Engineer: The target is probable N-acetyltransferase 14 from Thermotogae.

Target sequence: MILKKVNHKELEDRIVTFEYESNYYYDIEVRKETDGWKISLKLKRFKEPFRKVHMEKLIDYYKKDTLIYVAEVDGKEAGIIQFGGIWDGSVRIWDIYVWKEFKRMGIGTALMRKAEEIASSWGARRLVLETQTSNYVAIKFYESCGFQLCGFDLSSYSNTDVEKHEVRLEMEKKLR

Starting minibinder sequence: GSEELLRVVEASDYDDELRRKIRADIARFSPDELRDFLAEFHGRAAAAGISPDPGNPRLQQLLTYLLARAFHPHLGQ

Predicted structure:
């Protein structure tokens, strides 16, 4: 496996079609109590496997000052990561993809380690990323990389995110 | 209103294509959404000690980050 840095110009028009399937989601509840708030995420099973497909441009205005690394196995692209420093001293993981035929080969872990090494060399205070309560596999992967839940937004995508079981999560790995 | 955000865009070093994309996203806000966005933008800038100077790269990055949260959700893997 080889990790290669790729210039933004080489990927200017690149669109990645990403999809995932999950049997599980985290059901998030936020409840006001007399002396505070209770927040819980409870593992639940979908009645039918949940499938999501989306398209993502690798190059866009909110991903301007980023680095992009591609993992290659036997001359084939196996995965990609894009990350960069943001205004609060964090490094944000904007994109991390491992193609289906290369899953379970440690590609995602190697990509994340590269981002962590570089973020640490920049003096970043943490890695941070977005996922969704419906993406159980990604959440377990990030946990295996040492990430933990640091935030959520019940209505980031729509007023029905909770009902759809697709609630925005923020996960972080502190580096300092 | 939106004039404040547009001044930040105009002061940036983004090329014309990217500036057009940013302006188009800003224009998608309803009046209520814009009010809420500005409150968050100002609040986060103040909490982080970011100068309100439109030419400040940190302010510009905060703007584009919050616009991405509003209009460009993405999956991490």
């Amino acid at each position: 496996m080889i990790l290669k840095k790729v210039n933004h110009k080489e990927l200017e028009d690149r669109i990645v079609t990403f999809e995932y399937e999950s049997n599980y989601y985290y059901d998030i509840e936020v409840r006001k109590e007399t002396d505070g708030w209770k927040i819980s995420l409870k593992l639940k099973r979908f009645k039918e496997p949940f499938r999501k497909v989306h398209m993502e441009k690798l190059i866009d205005y909110y991903k301007k000052d980023t680095l992009i690394y591609v993992a290659e196995v036997d001359g084939k692209e196996a995965g990609i990561i894009q990350f960069g420093g943001i205004w609060d001293g964090s490094v944000r993981i904007w994109d991390i993809y491992v193609w289906k035929e290369f899953k379970r080969m440690g590609i995602g872990t190697a990509l994340m380690r590269k981002a962590e090494e570089i973020a640490s060399s920049w003096g970043a205070r943490r890695l941070v990323l977005e996922t969704q309560t419906s993406n159980y596999v990604a959440i377990k992967f990030y946990e295996s990389c040492g990430f933990q839940l640091c935030g959520f937004d019940l209505s980031s995508y729509s007023n029905t995110d909770v009902e759809k079981h697709e609630v925005r999560l923020e996960m972080e790995k502190k580096l300092r | 209103g939106s004039e404040e955000l547009l001044r930040v865009v105009e002061a940036s070093d983004y090329d014309d294509e990217l500036r057009r994309k940013i302006r188009a996203d800003i224009a998608r806000f309803s009046p209520d959404e814009l009010r809420d966005f500005l409150a968050e933008f100002h609040g986060r800038a103040a909490a982080a000690g970011i100068s309100p100077d439109p030419g400040n790269p940190r302010l510009q990055q905060l703007l584009t980050y919050l616009l991405a949260r509003a209009f460009h959700p993405h999956l991490g893997q």

Analyst: All the structures and binding outcomes discussed here are computed predictions, not measurements.

Engineer: What does Y14F, in a binder loop, do?

Analyst: The predicted effect is neutral, so the starting design remains the current lead. Phenylalanine still rests against target Y61 and K64, but lacks the hydroxyl that hydrogen bonds to the Y61 backbone. That bond appears dispensable while the ring stays.

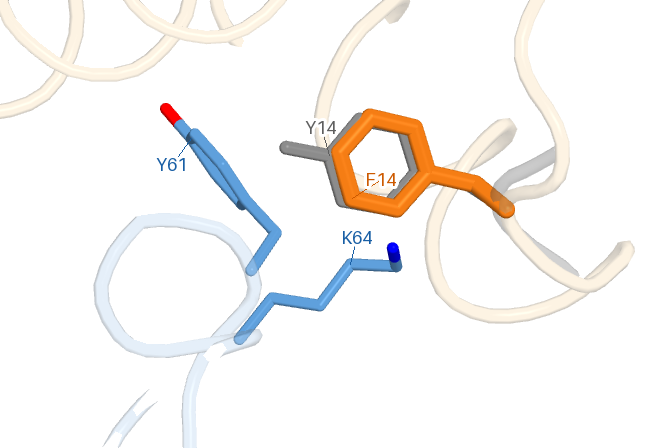
Y14F is shown with the old side chain in gray, the new one in orange, and target Y61 and K64 in blue. Throughout, dashed lines are the polar contacts of just the one model drawn; the text counts only contacts that most of the models share.

Engineer: How about H72L, in the binder's C-terminal loop?

Analyst: It is expected to reduce affinity, and histidine stays. Both side chains touch target Y62, but nearby contacts shift: binder H74 loses its hydrogen bond to the backbone of target W94, while binder L75 picks up target Y62 and E130. The cost may lie in this rearrangement of the loop.

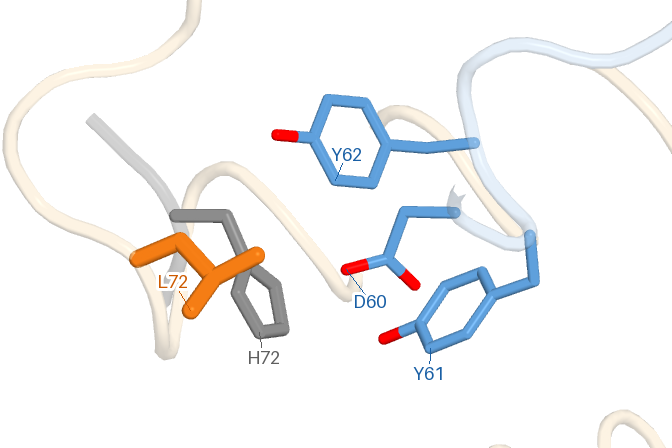
H72L appears beside target D60, Y61 and Y62.

Engineer: And D25W, in binder helix 2?

Analyst: The predicted effect is strongly negative, so the mutation is dropped. Aspartate hydrogen bonds to target Y61. With tryptophan, the binder cannot be placed reliably, leaving no new contacts to interpret. Losing that bond and fitting a bulky ring into the site are both plausible causes.

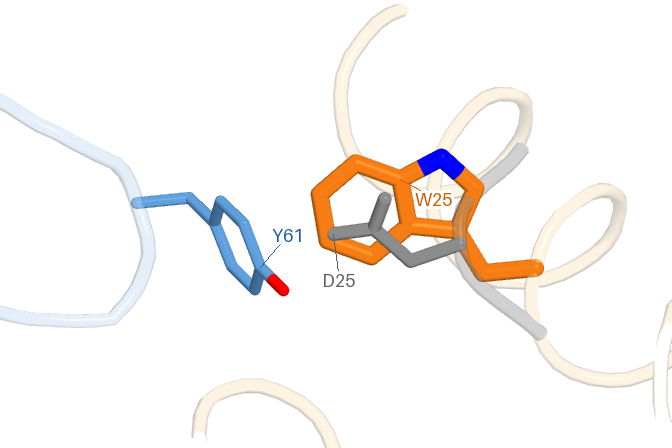
D25W is shown with target Y61.

Engineer: What happens with Q61F, in binder helix 4?

Analyst: Affinity is expected to fall, so glutamine is retained. Its amide hydrogen bonds to the backbone of target G85 and W87, which phenylalanine cannot do as it lies against target K64, G85 and I86. Binder D13 also loses its salt bridge to target K64, and binder Y14 lets go of target Y61. New bonds from binder H74 apparently do not compensate.

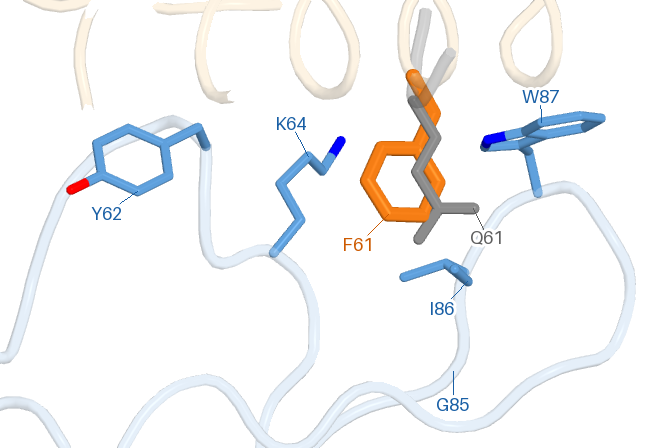
Q61F is drawn among target Y62, K64, G85, I86 and W87.

Engineer: In the same helix, what about R69Y?

Analyst: The predicted effect is positive, and this variant becomes the current lead. Arginine forms a salt bridge with target D153 but sits close to the positive charge of target R168. Tyrosine hydrogen bonds to D153, lies along R168 and bonds to it through its own backbone. It probably relieves repulsion while still giving D153 a polar partner.

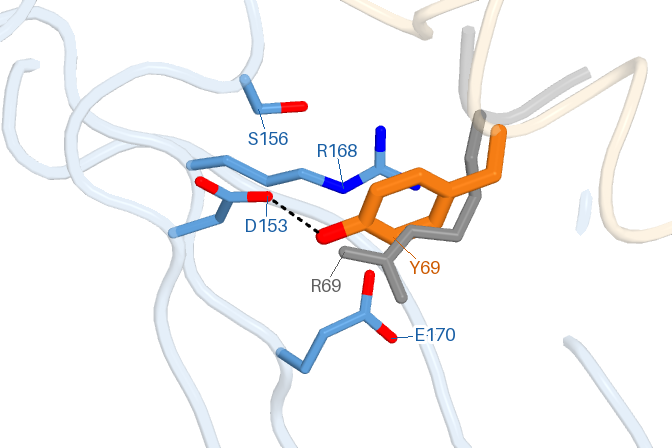
R69Y is shown near target D153, S156, R168 and E170.

Engineer: What do the binder loop mutations Y14E and Q77D do together?

Analyst: They are expected to reduce affinity sharply, and neither is kept. Binder E14 gains a salt bridge with target K64 but gives up the ring's contact with target Y61. At the binder's tip, D77 bonds to target N135 and Y142 but loses glutamine's contact with target D95 and I96, including a bond to the I96 backbone. Either loss could matter, and the pair does not separate them.

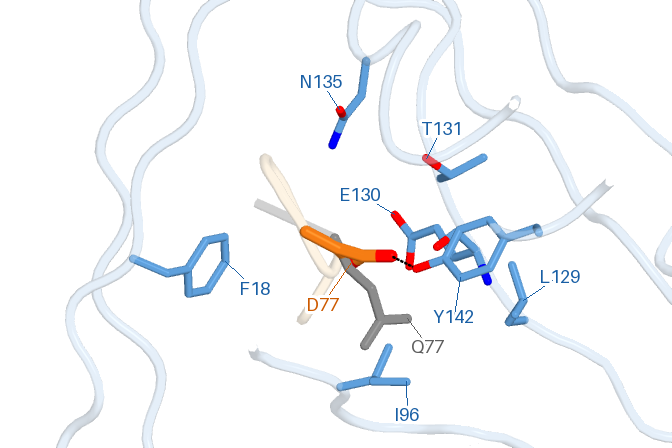
Q77D is shown with target residues including I96, T131, N135 and Y142.

Engineer: How does L18Y, in binder helix 2, fare?

Analyst: It is expected to enhance affinity, and joins R69Y in the current lead. Leucine touches only target Y61, whereas tyrosine also reaches target D60 and K64. A larger ring with a polar tip seems well matched to this patch of aromatic and charged residues.

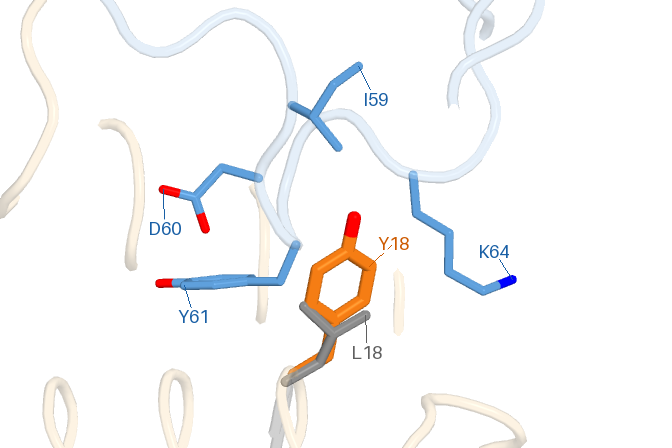
L18Y appears with target I59, D60, Y61 and K64.

Engineer: What about K21D in binder helix 2, combined with Q77F?

Analyst: The predicted effect is negative, so the current lead stands. Binder K21 sits near target K57 but forms a salt bridge with target D60; aspartate instead puts a negative charge beside D60. Binder F77 trades glutamine's hydrogen bonds for nonpolar contact with target I96, A138 and F141. Both changes could be costly.

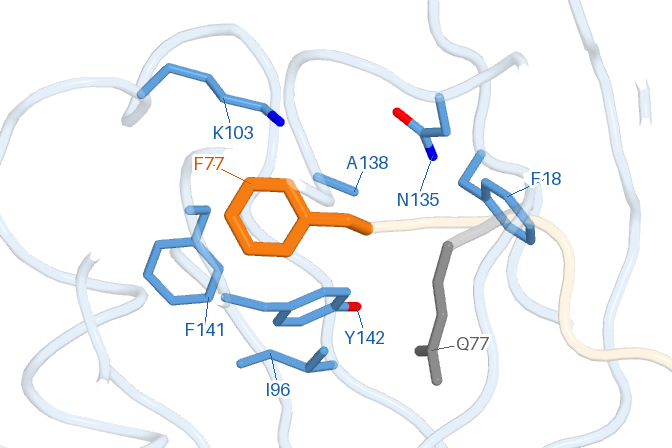
Q77F, from the paired variant, is shown with target residues including I96, A138, F141 and Y142.

Engineer: And Q77F alone?

Analyst: This too is expected to reduce affinity, and is set aside. Binder Q77 hydrogen bonds to the backbone of target I93 and I96, and through its own backbone to target T131, N135 and Y142. Phenylalanine meets target V98, V137, A138 and F141, with a backbone bond to I96, but this apparently cannot replace the polar network. Since Q77F is unfavorable by itself, the effect of K21D remains unresolved.

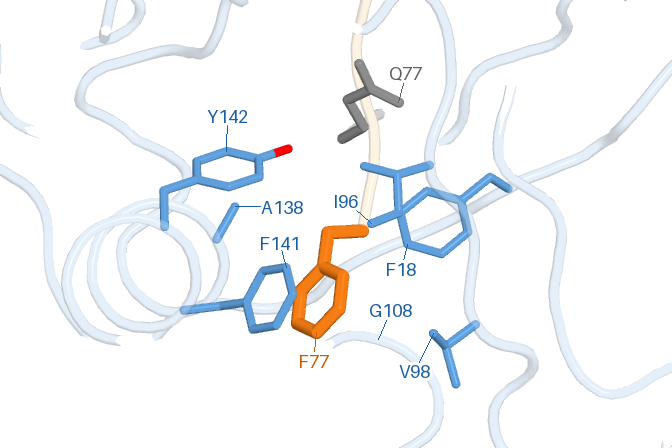
Q77F is shown with the old binder laid onto the new pose, near target I96, V98, A138 and F141.

Engineer: What comes of I22L in binder helix 2 with P73T in the C-terminal loop?

Analyst: A large negative effect is predicted, and both are discarded. Binder position 22 still touches target Y61, and position 73 still touches target Y157 while adding a backbone bond to target H54, so the direct contacts explain little. Nearby, binder H74 loses its bond to target D95, and binder Q77 its bond to target I93. Proline may hold the loop in shape, but neither mutation is isolated.

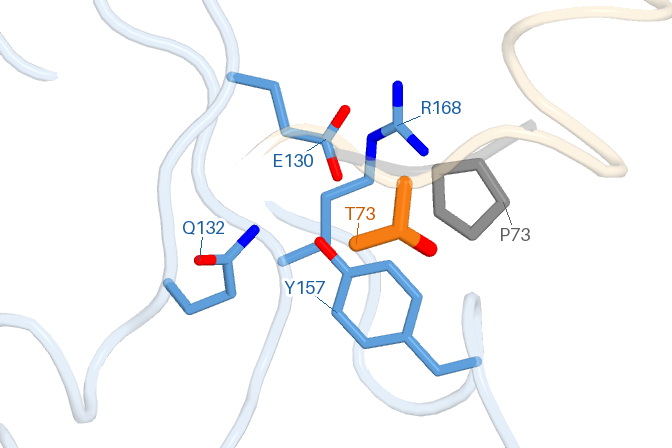
P73T is drawn with target E130, Q132, Y157 and R168.

Engineer: One residue along that loop, what does H74Y do?

Analyst: It is expected to reduce affinity, so histidine remains. Binder H74 nestles against target F18, H54 and E56 and hydrogen bonds to target D95. Tyrosine moves over to target W94, D95, Y97 and E130 and bonds to the target I96 backbone, while binder Q77 loses contact with target I93 and D95. The longer side chain may intrude on Q77's site.

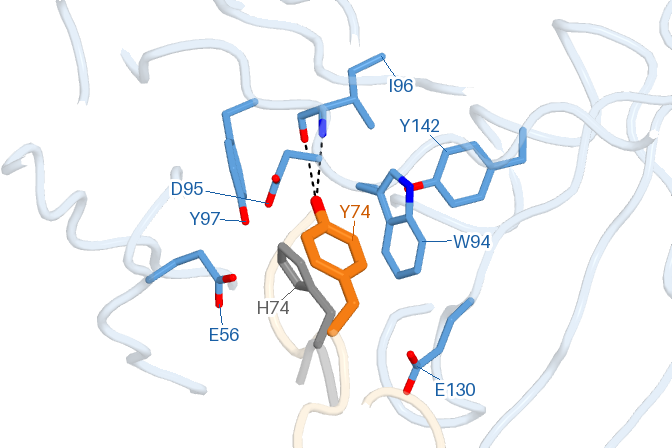
H74Y is shown among target E56, W94, D95, I96, Y97 and E130.

Engineer: How about A68W, in binder helix 4?

Analyst: Predicted affinity is essentially unchanged, and the current lead keeps alanine, which already touches target Y62 and W94. Tryptophan adds target R92, but binder T64 loses contact with target Y62. There seems to be room for the ring, with gain and loss perhaps cancelling.

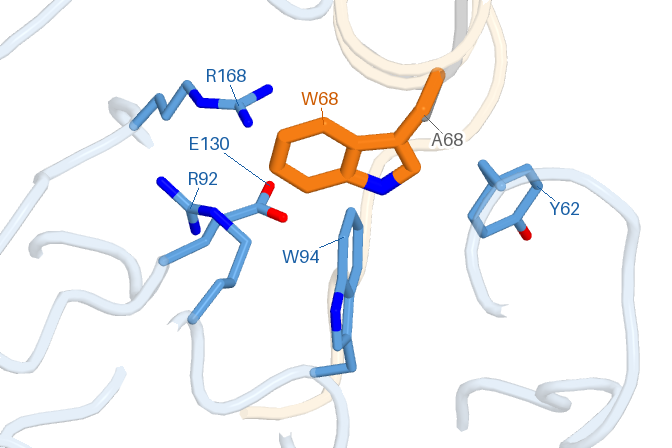
A68W appears beside target Y62, R92, W94, E130 and R168.

Engineer: And I50R, in the loop after binder helix 3?

Analyst: The predicted effect is negative, and isoleucine stays. It only grazes target W87, whereas arginine hydrogen bonds to that residue's backbone. The contacts do not explain the decline, although restraining a long, charged side chain may cost more than the bond returns.

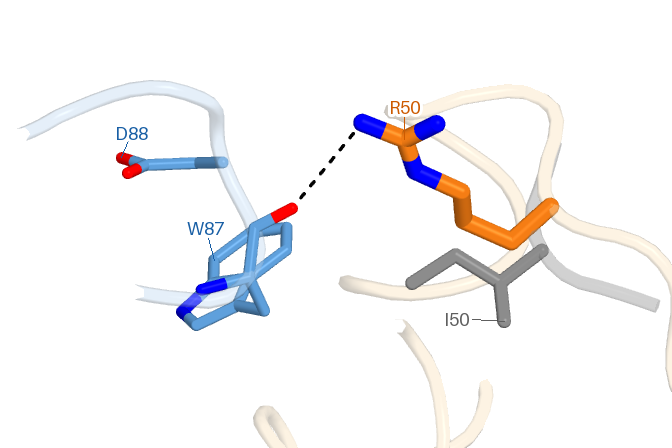
I50R is shown with target W87 and D88.

Engineer: What happens when the binder carries Y69F and H72Y together?

Analyst: The pair is expected to reduce affinity and is not carried forward. Binder F69 still lies against target R168 and adds target R92, but has no hydroxyl for target D153. Binder Y72 keeps target Y62 and adds target Y61, while binder Q77 loses its bond to target I93. The missing D153 bond is a reasonable suspect, though H72Y may contribute.

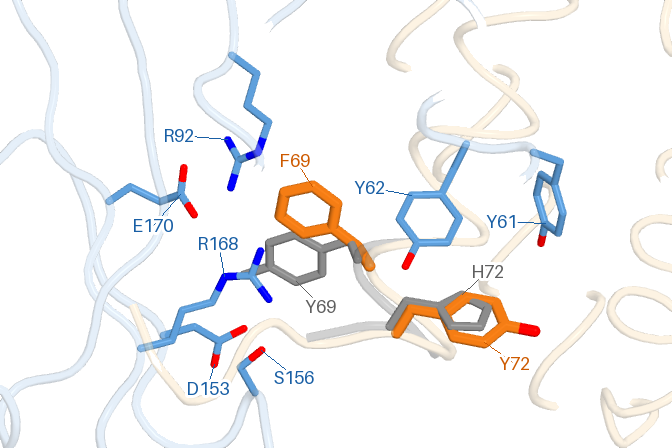
Y69F and H72Y are drawn with target residues including Y61, Y62, R92, D153 and R168.

Engineer: What about P57Y with T64V, both in binder helix 4?

Analyst: Their predicted effect is positive, making this variant the current lead. Proline has no consistent target contact, whereas binder Y57 hydrogen bonds to target D65. Valine sits against target Y61 and Y62 as threonine does, and a methyl in place of the hydroxyl may suit those rings. The gain cannot be assigned to either mutation alone.

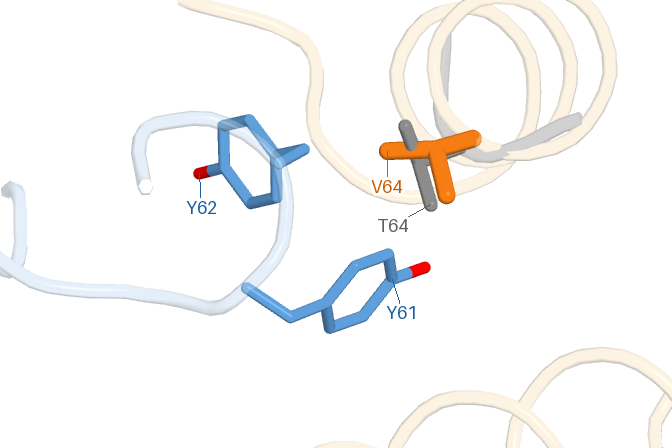
T64V is shown beside target Y61 and Y62.

Engineer: Which design is best overall?

Analyst: The one carrying L18Y, P57Y, T64V and R69Y. Together they are expected to enhance affinity greatly over the start, and the interface is predicted with confidence.

Final sequence: GSEELLRVVEASDYDDEYRRKIRADIARFSPDELRDFLAEFHGRAAAAGISPDPGNYRLQQLLVYLLAYAFHPHLGQ

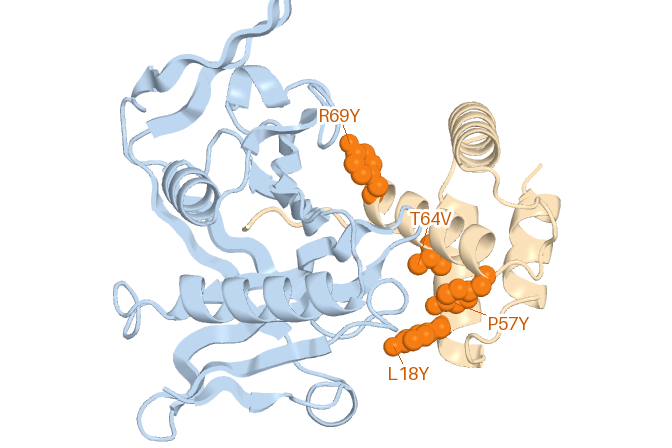
The whole final complex shows the target in pale blue and the binder in pale orange, with the side chains changed by L18Y, P57Y, T64V and R69Y as orange spheres.

Engineer: So what does this target want from a binder?

Analyst: The predictions favor covering its aromatic residues. Binder Y18, I22 and V64 surround target Y61, with binder D25 supplying a hydrogen bond. Binder V64, A68 and H72 meet target Y62, while binder I50, Q61, L62 and Y65 help enclose target W87.

Near the target's charged residues, they favor tyrosine at binder positions 18 and 69, and at 57 when paired with valine at 64. Binder position 14 accepts tyrosine or phenylalanine, and 68 accepts alanine or tryptophan. The binder's C-terminal loop fares best with H72, P73, H74 and Q77 intact, the latter two hydrogen bonding to the target's strands.

The changes to avoid, on these predictions, are large aromatics in place of binder D25, Q61, H74 or Q77, leucine at 72 and arginine at 50. The pairs Y14E with Q77D, I22L with P73T, and Y69F with H72Y are also disfavored. Extra contact tends not to help when it displaces existing hydrogen bonds.